Interviewer: What surface of the target does the binder cover?

Designer: It covers the exposed edge of a β-sheet in the S-adenosylmethionine decarboxylase proenzyme from Pseudomonadota, along with part of the sheet's face and a neighbouring helix. All structures and outcomes here are computed by comparing predicted interfaces, and none is measured.

Interviewer: The target's sequence is MAQPLPQITVGAEAEAVYARAEVQSVPAPVSFIRSQPQKKKSEAAIRPDDENKPKDYFVEKDGLRYAGSHLILDMWNAENLDNVEIVERALKDAVTAAGATLLHIHVHQFSGEGGISGVAVLAESHISVHTWPERGYAAFDIFMCGEAKPALAIPALKAAFRPDWVSVGEHKRGIF

The starting design, a 76-residue minibinder, is PSPELLEVYRQVAEFMLENSKFKDSLKKQGMTKESLVEMAKNQGQGGYYILLVDTDELLPLSNEADFENFKRKINQ

Predicted structure:
Amino acid sequence: MAQPLPQITVGAEAEAVYARAEVQSVPAPVSFIRSQPQKKKSEAAIRPDDENKPKDYFVEKDGLRYAGSHLILDMWNAENLDNVEIVERALKDAVTAAGATLLHIHVHQFSGEGGISGVAVLAESHISVHTWPERGYAAFDIFMCGEAKPALAIPALKAAFRPDWVSVGEHKRGIF
Amino acid sequence: PSPELLEVYRQVAEFMLENSKFKDSLKKQGMTKESLVEMAKNQGQGGYYILLVDTDELLPLSNEADFENFKRKINQ
Repeated sequence: MAQPLPQITVGAEAEAVYARAEVQSVPAPVSFIRSQPQKKKSEAAIRPDDENKPKDYFVEKDGLRYAGSHLILDMWNAENLDNVEIVERALKDAVTAAGATLLHIHVHQFSGEGGISGVAVLAESHISVHTWPERGYAAFDIFMCGEAKPALAIPALKAAFRPDWVSVGEHKRGIF
Repeated sequence: PSPELLEVYRQVAEFMLENSKFKDSLKKQGMTKESLVEMAKNQGQGGYYILLVDTDELLPLSNEADFENFKRKINQ
């Protein structure tokens, strides 16, 4: 069996970026906040101090408390930006790679086989995309709280769209 | 960003446009030193990174040491 190629350094760097969001927290049971009323409502825990209390999705890392990590990706000279099936698959793969839970996804292509706007709604927040196939450009935003690792979504998106380069900005949201 | 970080961003932008494997692609895209610096300035307090697409390396650009590593990695 052939060994995997030693190209995983990006995984380590992505994990370093990801480490700011890797505070050990468990995703809330989002199923309790679905579109229909639940007979038993989840508790909103303001100050959880017991083992079975509702989870606060806020991350605590390096003396900071924040809601989540928001990655802004710009992909340049990318391919497949006008292919609805590929965009939808890529968003789903990115969700899985980040360890997030998909709740709903919608992908819309504008007329004339134009660009695509897509949103994956997650238990952990969202991934969105807007593409400009005529420019080879795609804008992603990846916002995740809890245990999800948003930086791990990046290789999945890169594999689908094959850009020449990607820039990534990180914003910690909800700092207290 | 600090004046020191802004200078790192300027050096990265100049390097990418003039001395990197990306230079022809960036010029076709209409990128300038100024637009690349503005892109970097819009990053959040969590940092700014460039993905090395051949290896999936996510290279930080937060200080001079990062810039030296970036130069080495981009043009290997």

How do they fit together?

Designer: The binder's strand pairs with the target's edge strand through backbone hydrogen bonds to V166, V168 and E170. Its helices and loops cover the target's W165 and W76, and its D56 forms a salt bridge with the target's K158. Each change is made on the template, meaning the best design so far.

Interviewer: The first design combines M31→F, L52→H and V53→S. The binder's M31, in a loop, rests on the target's W76, and L52, in the strand, has no steady contact. V53, just past the strand, touches the target's K158, D164 and W165, with a backbone hydrogen bond to K158. What happens?

Designer: The combination is predicted to improve binding and becomes the template. F31 reaches both tryptophans, which suits an aromatic ring. H52 and T55 make backbone hydrogen bonds to K158, S53 pairs with the backbone of D164, and Y49 gains a hydrogen bond to E170, although L51 loses its packing. The extended strand pairing may help, but no single change can be credited.

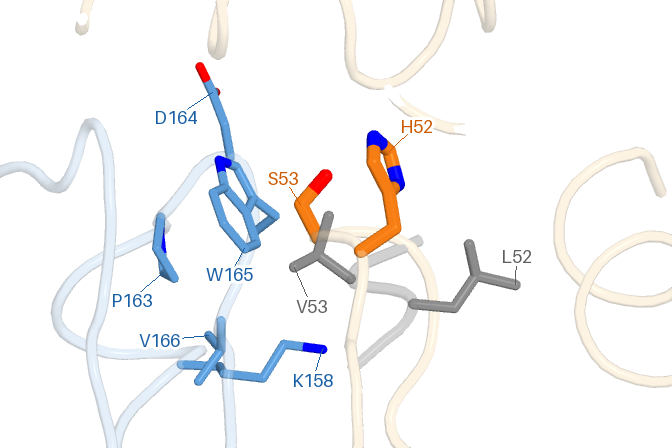
V53→S and L52→H near the target's K158 and P163 to V166, with old side chains gray, new ones orange and target residues blue. Dashes in these pictures mark polar contacts in a single prediction; some don't hold up in repeat predictions, and the text doesn't count them.

Interviewer: The binder's G47 starts the strand and shares a backbone hydrogen bond with the target's E170. What about G47→P?

Designer: Predicted affinity decreases sharply, and the model cannot place the binder with confidence. Proline has no amide hydrogen and restricts the backbone, so it probably disrupts the pairing at this end.

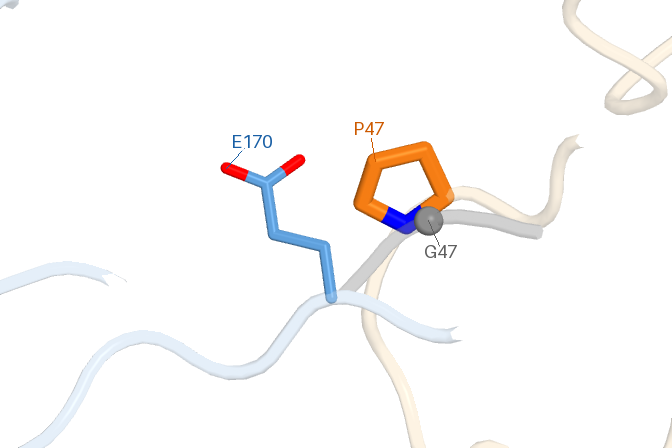
G47→P beside the target's E170, with the variant laid onto the template's pose.

Interviewer: In mid-strand, the binder's I50 lies against the target's W165 and S167. How does I50→T fare?

Designer: It is expected to be a far weaker binder, with no reliable pose. Threonine keeps the branched shape but is smaller and polar, which suggests that the spot beside W165 needs a well-fitted hydrophobic side chain.

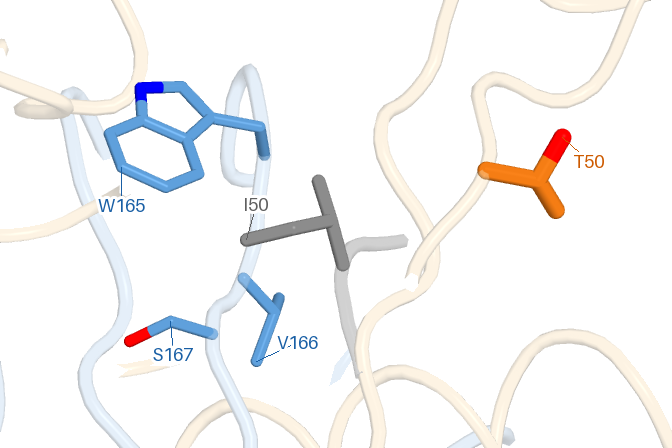
I50→T near the target's W165, V166 and S167, with the variant laid onto the template's pose.

Interviewer: Y48, also in the binder's strand, contacts the target's S167. What does Y48→R do?

Designer: That change is predicted to be severely damaging. No dependable arrangement emerges, so there are no new contacts to read. A flexible, charged side chain may be a poor substitute for a ring packed between the strand and its surroundings.

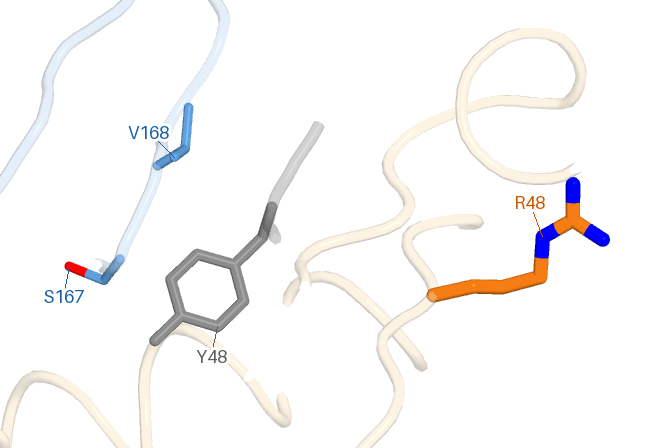
Y48→R near the target's S167 and V168, with the variant laid onto the template's pose.

Interviewer: And the opposite charge at that same contact with S167, Y48→D?

Designer: It is predicted to destabilize the complex greatly, and again the binder's placement is uncertain. Since both charges fare badly, the likelier problem is losing an uncharged ring. Aspartate is also a poor strand former.

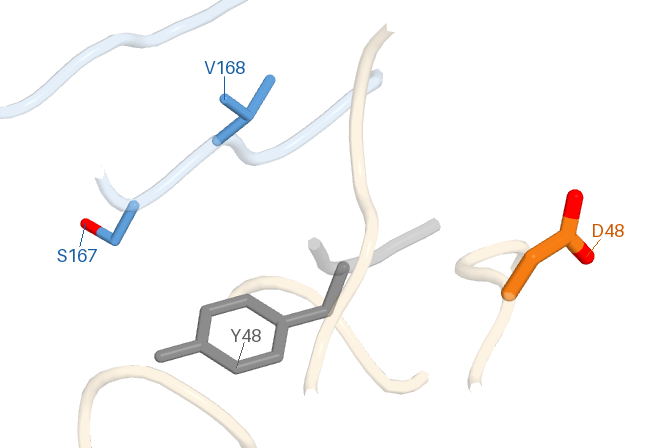
Y48→D near the target's S167 and V168, with the variant laid onto the template's pose.

Interviewer: Returning to the binder's I50 and its packing on W165 and S167, what comes of I50→P?

Designer: It is predicted to impair binding. The binder shifts, and P50 only grazes V166 and S167. The binder's Q43 picks up the target's G169, but Y49 loses its hydrogen bond to E170. Proline probably distorts the strand as well as leaving W165 less covered. The contacts don't explain why it costs less than threonine.

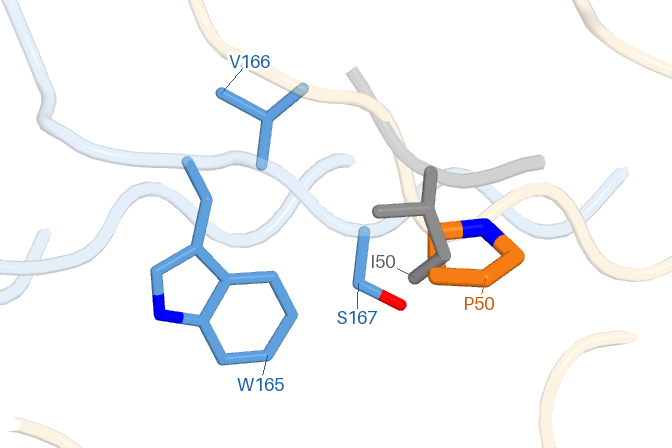
I50→P with the target's W165, V166 and S167.

Interviewer: The binder's S53 touches the target's D164 and pairs with its backbone. What is the effect of S53→F?

Designer: It is predicted to be tolerated, with about the same result, so the template keeps serine. F53 spreads over K158 and P163 to V166, and its backbone bonds to K158 in place of D164. Meanwhile the binder's Q29 loses contact with W76 and N77. The gains and losses may simply cancel.

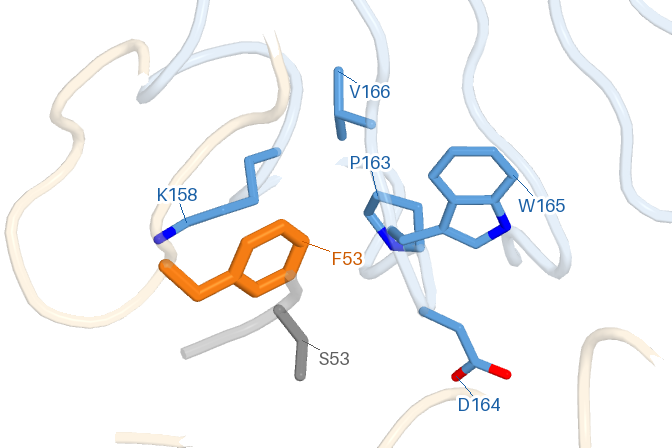
S53→F among the target's K158 and P163 to V166, with the template laid onto the new pose.

Interviewer: S25, in the binder's second helix, hydrogen-bonds to the target's N77 and D164. What about S25→K?

Designer: Predicted affinity decreases. K25 forms a salt bridge with D164, but the serine's hydrogen bonds disappear, as do I50's packing on W165 and Q29's on W76. An exposed salt bridge is often worth little, and the longer side chain may unsettle the packing nearby.

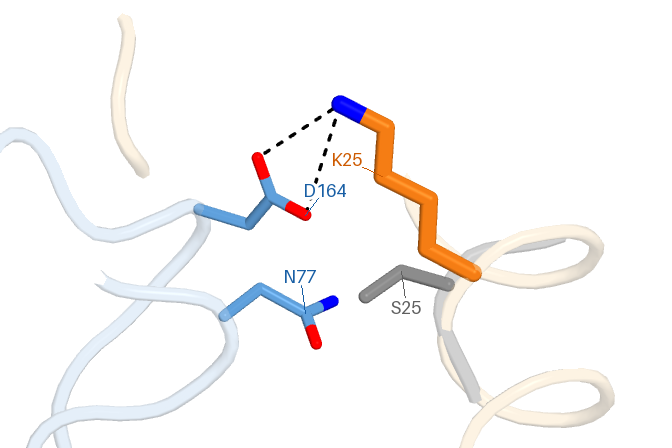
S25→K near the target's N77 and D164, with the template laid onto the new pose.

Interviewer: Y48→F removes the hydroxyl from the binder's ring that sits against S167. How does that turn out?

Designer: This design is expected to be a stronger binder, and it becomes the template. F48 only brushes S167 and V168, while the binder's M39 trades the target's W76 for S167. Together with the arginine and aspartate results, this suggests a position that favors a nonpolar ring, perhaps partly for packing within the binder.

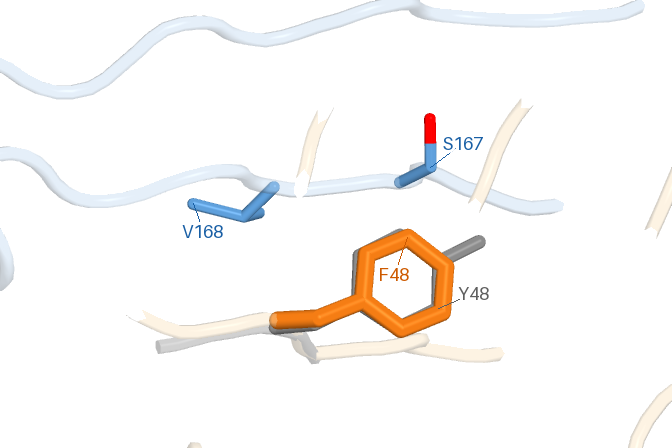
Y48→F with the target's S167 and V168.

Interviewer: Now take M39→I with Y49→F. M39, in the binder's third helix, packs against W165 and S167. Y49, in the strand, lies on V168, pairs with its backbone and hydrogen-bonds to E170.

Designer: Together they are predicted to destabilize the complex. I39 makes only faint contact with W165 and S167, and F49 with V166 and S167. Phenylalanine has no hydroxyl to offer E170, and isoleucine has less reach than methionine. Either change could be responsible.

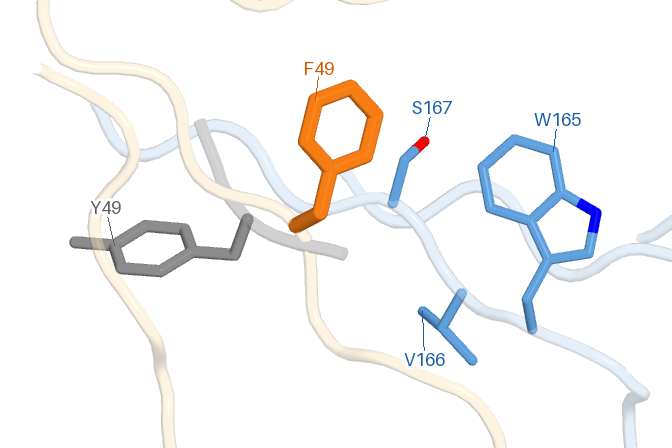
Y49→F near the target's W165, V166 and S167, with the template laid onto the new pose.

Interviewer: In the loop after the strand, the binder's T55 has a backbone hydrogen bond to the target's K158. What does T55→I give?

Designer: It is predicted to impair binding severely. The pose moves, I55 hardly reaches K158, and the binder's M16, S25 and I50 each lose a contact. Although the original bond uses the backbone, the small polar side chain may help hold the loop in the shape needed to make it.

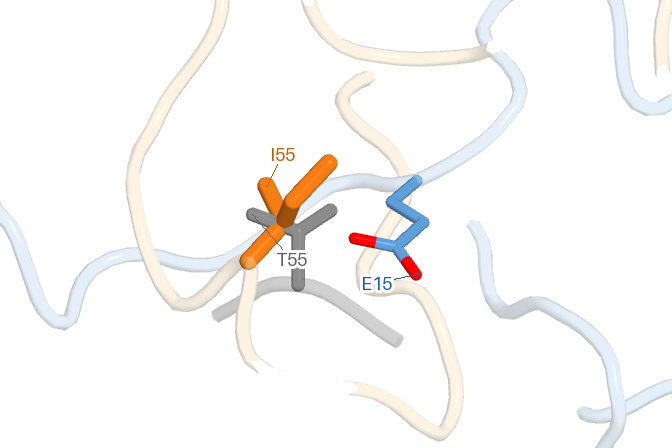
T55→I with the target's E15, the template laid onto the new pose.

Interviewer: What about M39→L alone, where the binder's methionine spans W165 and S167?

Designer: A weaker binder is expected. L39 keeps W165 but loses S167, the pose shifts, and the binder's L58 leaves the target's I154. Methionine's unbranched, flexible chain seems to fit this space better, which is consistent with the design containing isoleucine.

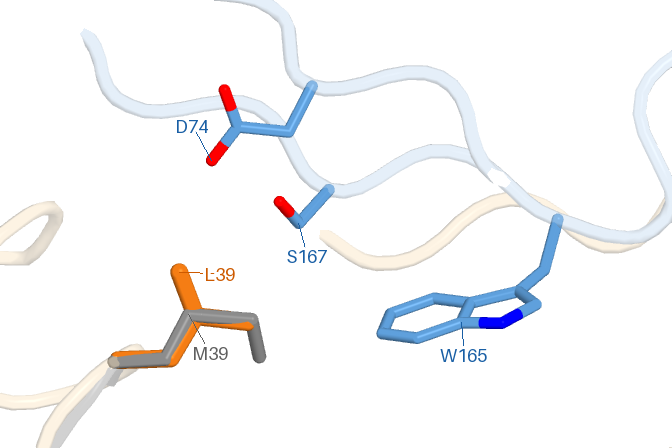
M39→L near the target's D74, W165 and S167, with the template laid onto the new pose.

Interviewer: L5→R and Y9→F both lie in the binder's first helix, where neither original residue has a steady contact with the target. What is the result?

Designer: Predicted affinity increases greatly, and both enter the template. R5 and F9 have no steady target contact either, so the contacts don't explain the gain. An effect on the binder's own fold is possible, but the two changes cannot be separated.

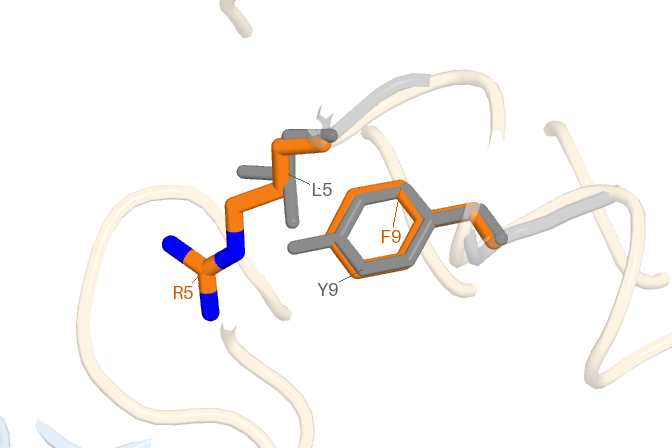
L5→R and Y9→F, with the template laid onto the new pose and no target residue close enough to be drawn.

Interviewer: The binder's H52 meets the target through a backbone hydrogen bond to K158. How does H52→A compare?

Designer: It is predicted to be advantageous and is carried forward. A52 keeps the same bond, so the histidine ring appears unnecessary. A small side chain may let the end of the strand settle more easily, though the contacts show no difference.

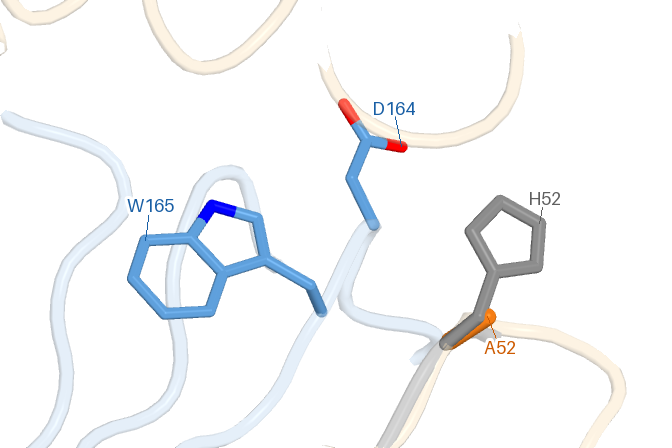
H52→A near the target's D164 and W165.

Interviewer: K21, in a binder loop, just skims the target's D164. And K21→N?

Designer: Predicted affinity is essentially unchanged, so lysine stays. N21 is equally marginal at D164, which suggests that the positive charge contributes little from this position.

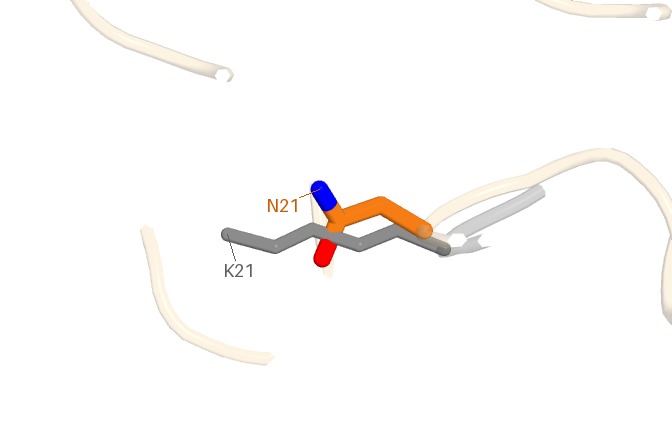
K21→N, with no target residue close enough to be drawn.

Interviewer: Consider F31→W with I50→W. The binder's F31 touches W76 and W165, and its I50 touches W165 and S167.

Designer: The pair is predicted to be highly damaging. W31 still meets both target tryptophans, but W50 keeps only W165. The binder shifts, and M16, S25 and Q29 lose contacts. Two bulky rings probably overcrowd the space around W165, though neither can be blamed alone.

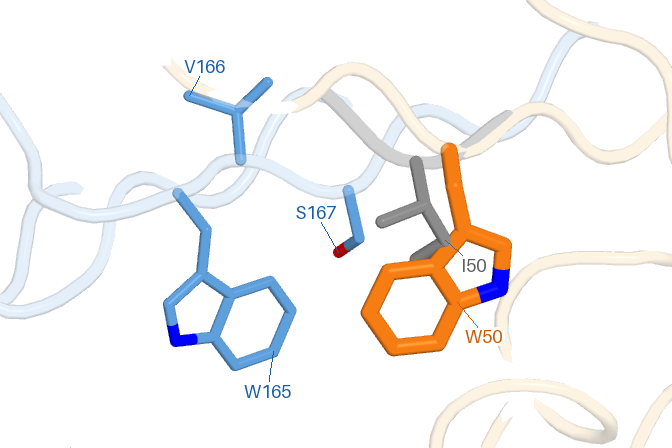
I50→W with the target's W165, V166 and S167.

Interviewer: Which design is best overall?

Designer: It is the template carrying L5→R, Y9→F, M31→F, Y48→F, L52→A (by way of histidine) and V53→S. It is expected to be a much stronger binder than the start, and its interface is modelled with confidence.

Its sequence is PSPERLEVFRQVAEFMLENSKFKDSLKKQGFTKESLVEMAKNQGQGGFYILASDTDELLPLSNEADFENFKRKINQ

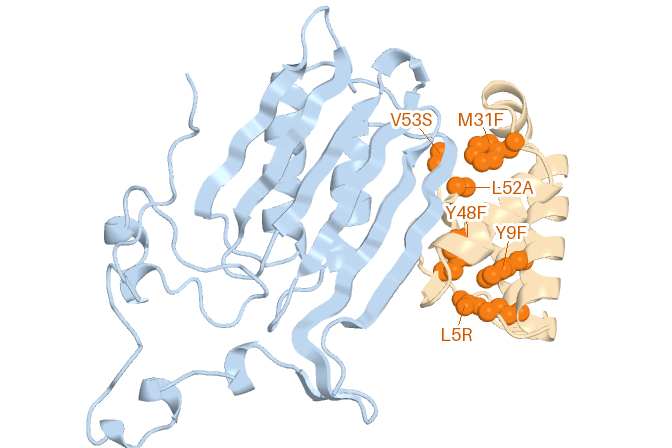
The whole final complex, with the target pale blue, the binder pale orange and the side chains that differ from the start as orange spheres.

Interviewer: So what does this target want from a binder?

Designer: The predictions favor a strand that pairs along the target's edge, with the binder's G47, Y49, L51 and S53 bonded to the backbones of E170, V168, V166 and D164. They also favor a snug hydrophobic cover for the target's W165, made of the binder's M16, F22, L26, F31, M39 and I50, with F31 and Q29 extending it to W76.

On the binder, position 48 does best with a nonpolar ring, 39 with methionine and 50 with isoleucine. Small residues suit 25, 52 and 55, with serine at 25 bonding to D164, and alanine at 52 and threonine at 55 presenting backbone to K158. Around them, Y49 bonds to E170, Q43 to S167, and D56 pairs with the charge of K158. Positions 21 and 53 allow some variation, and R5 with F9 is favored despite lying outside the interface.

The predictions argue against proline at 47 or 50, charge at 48, threonine at 50, lysine at 25, isoleucine at 55, branched side chains at 39, and tryptophans at 31 and 50 together.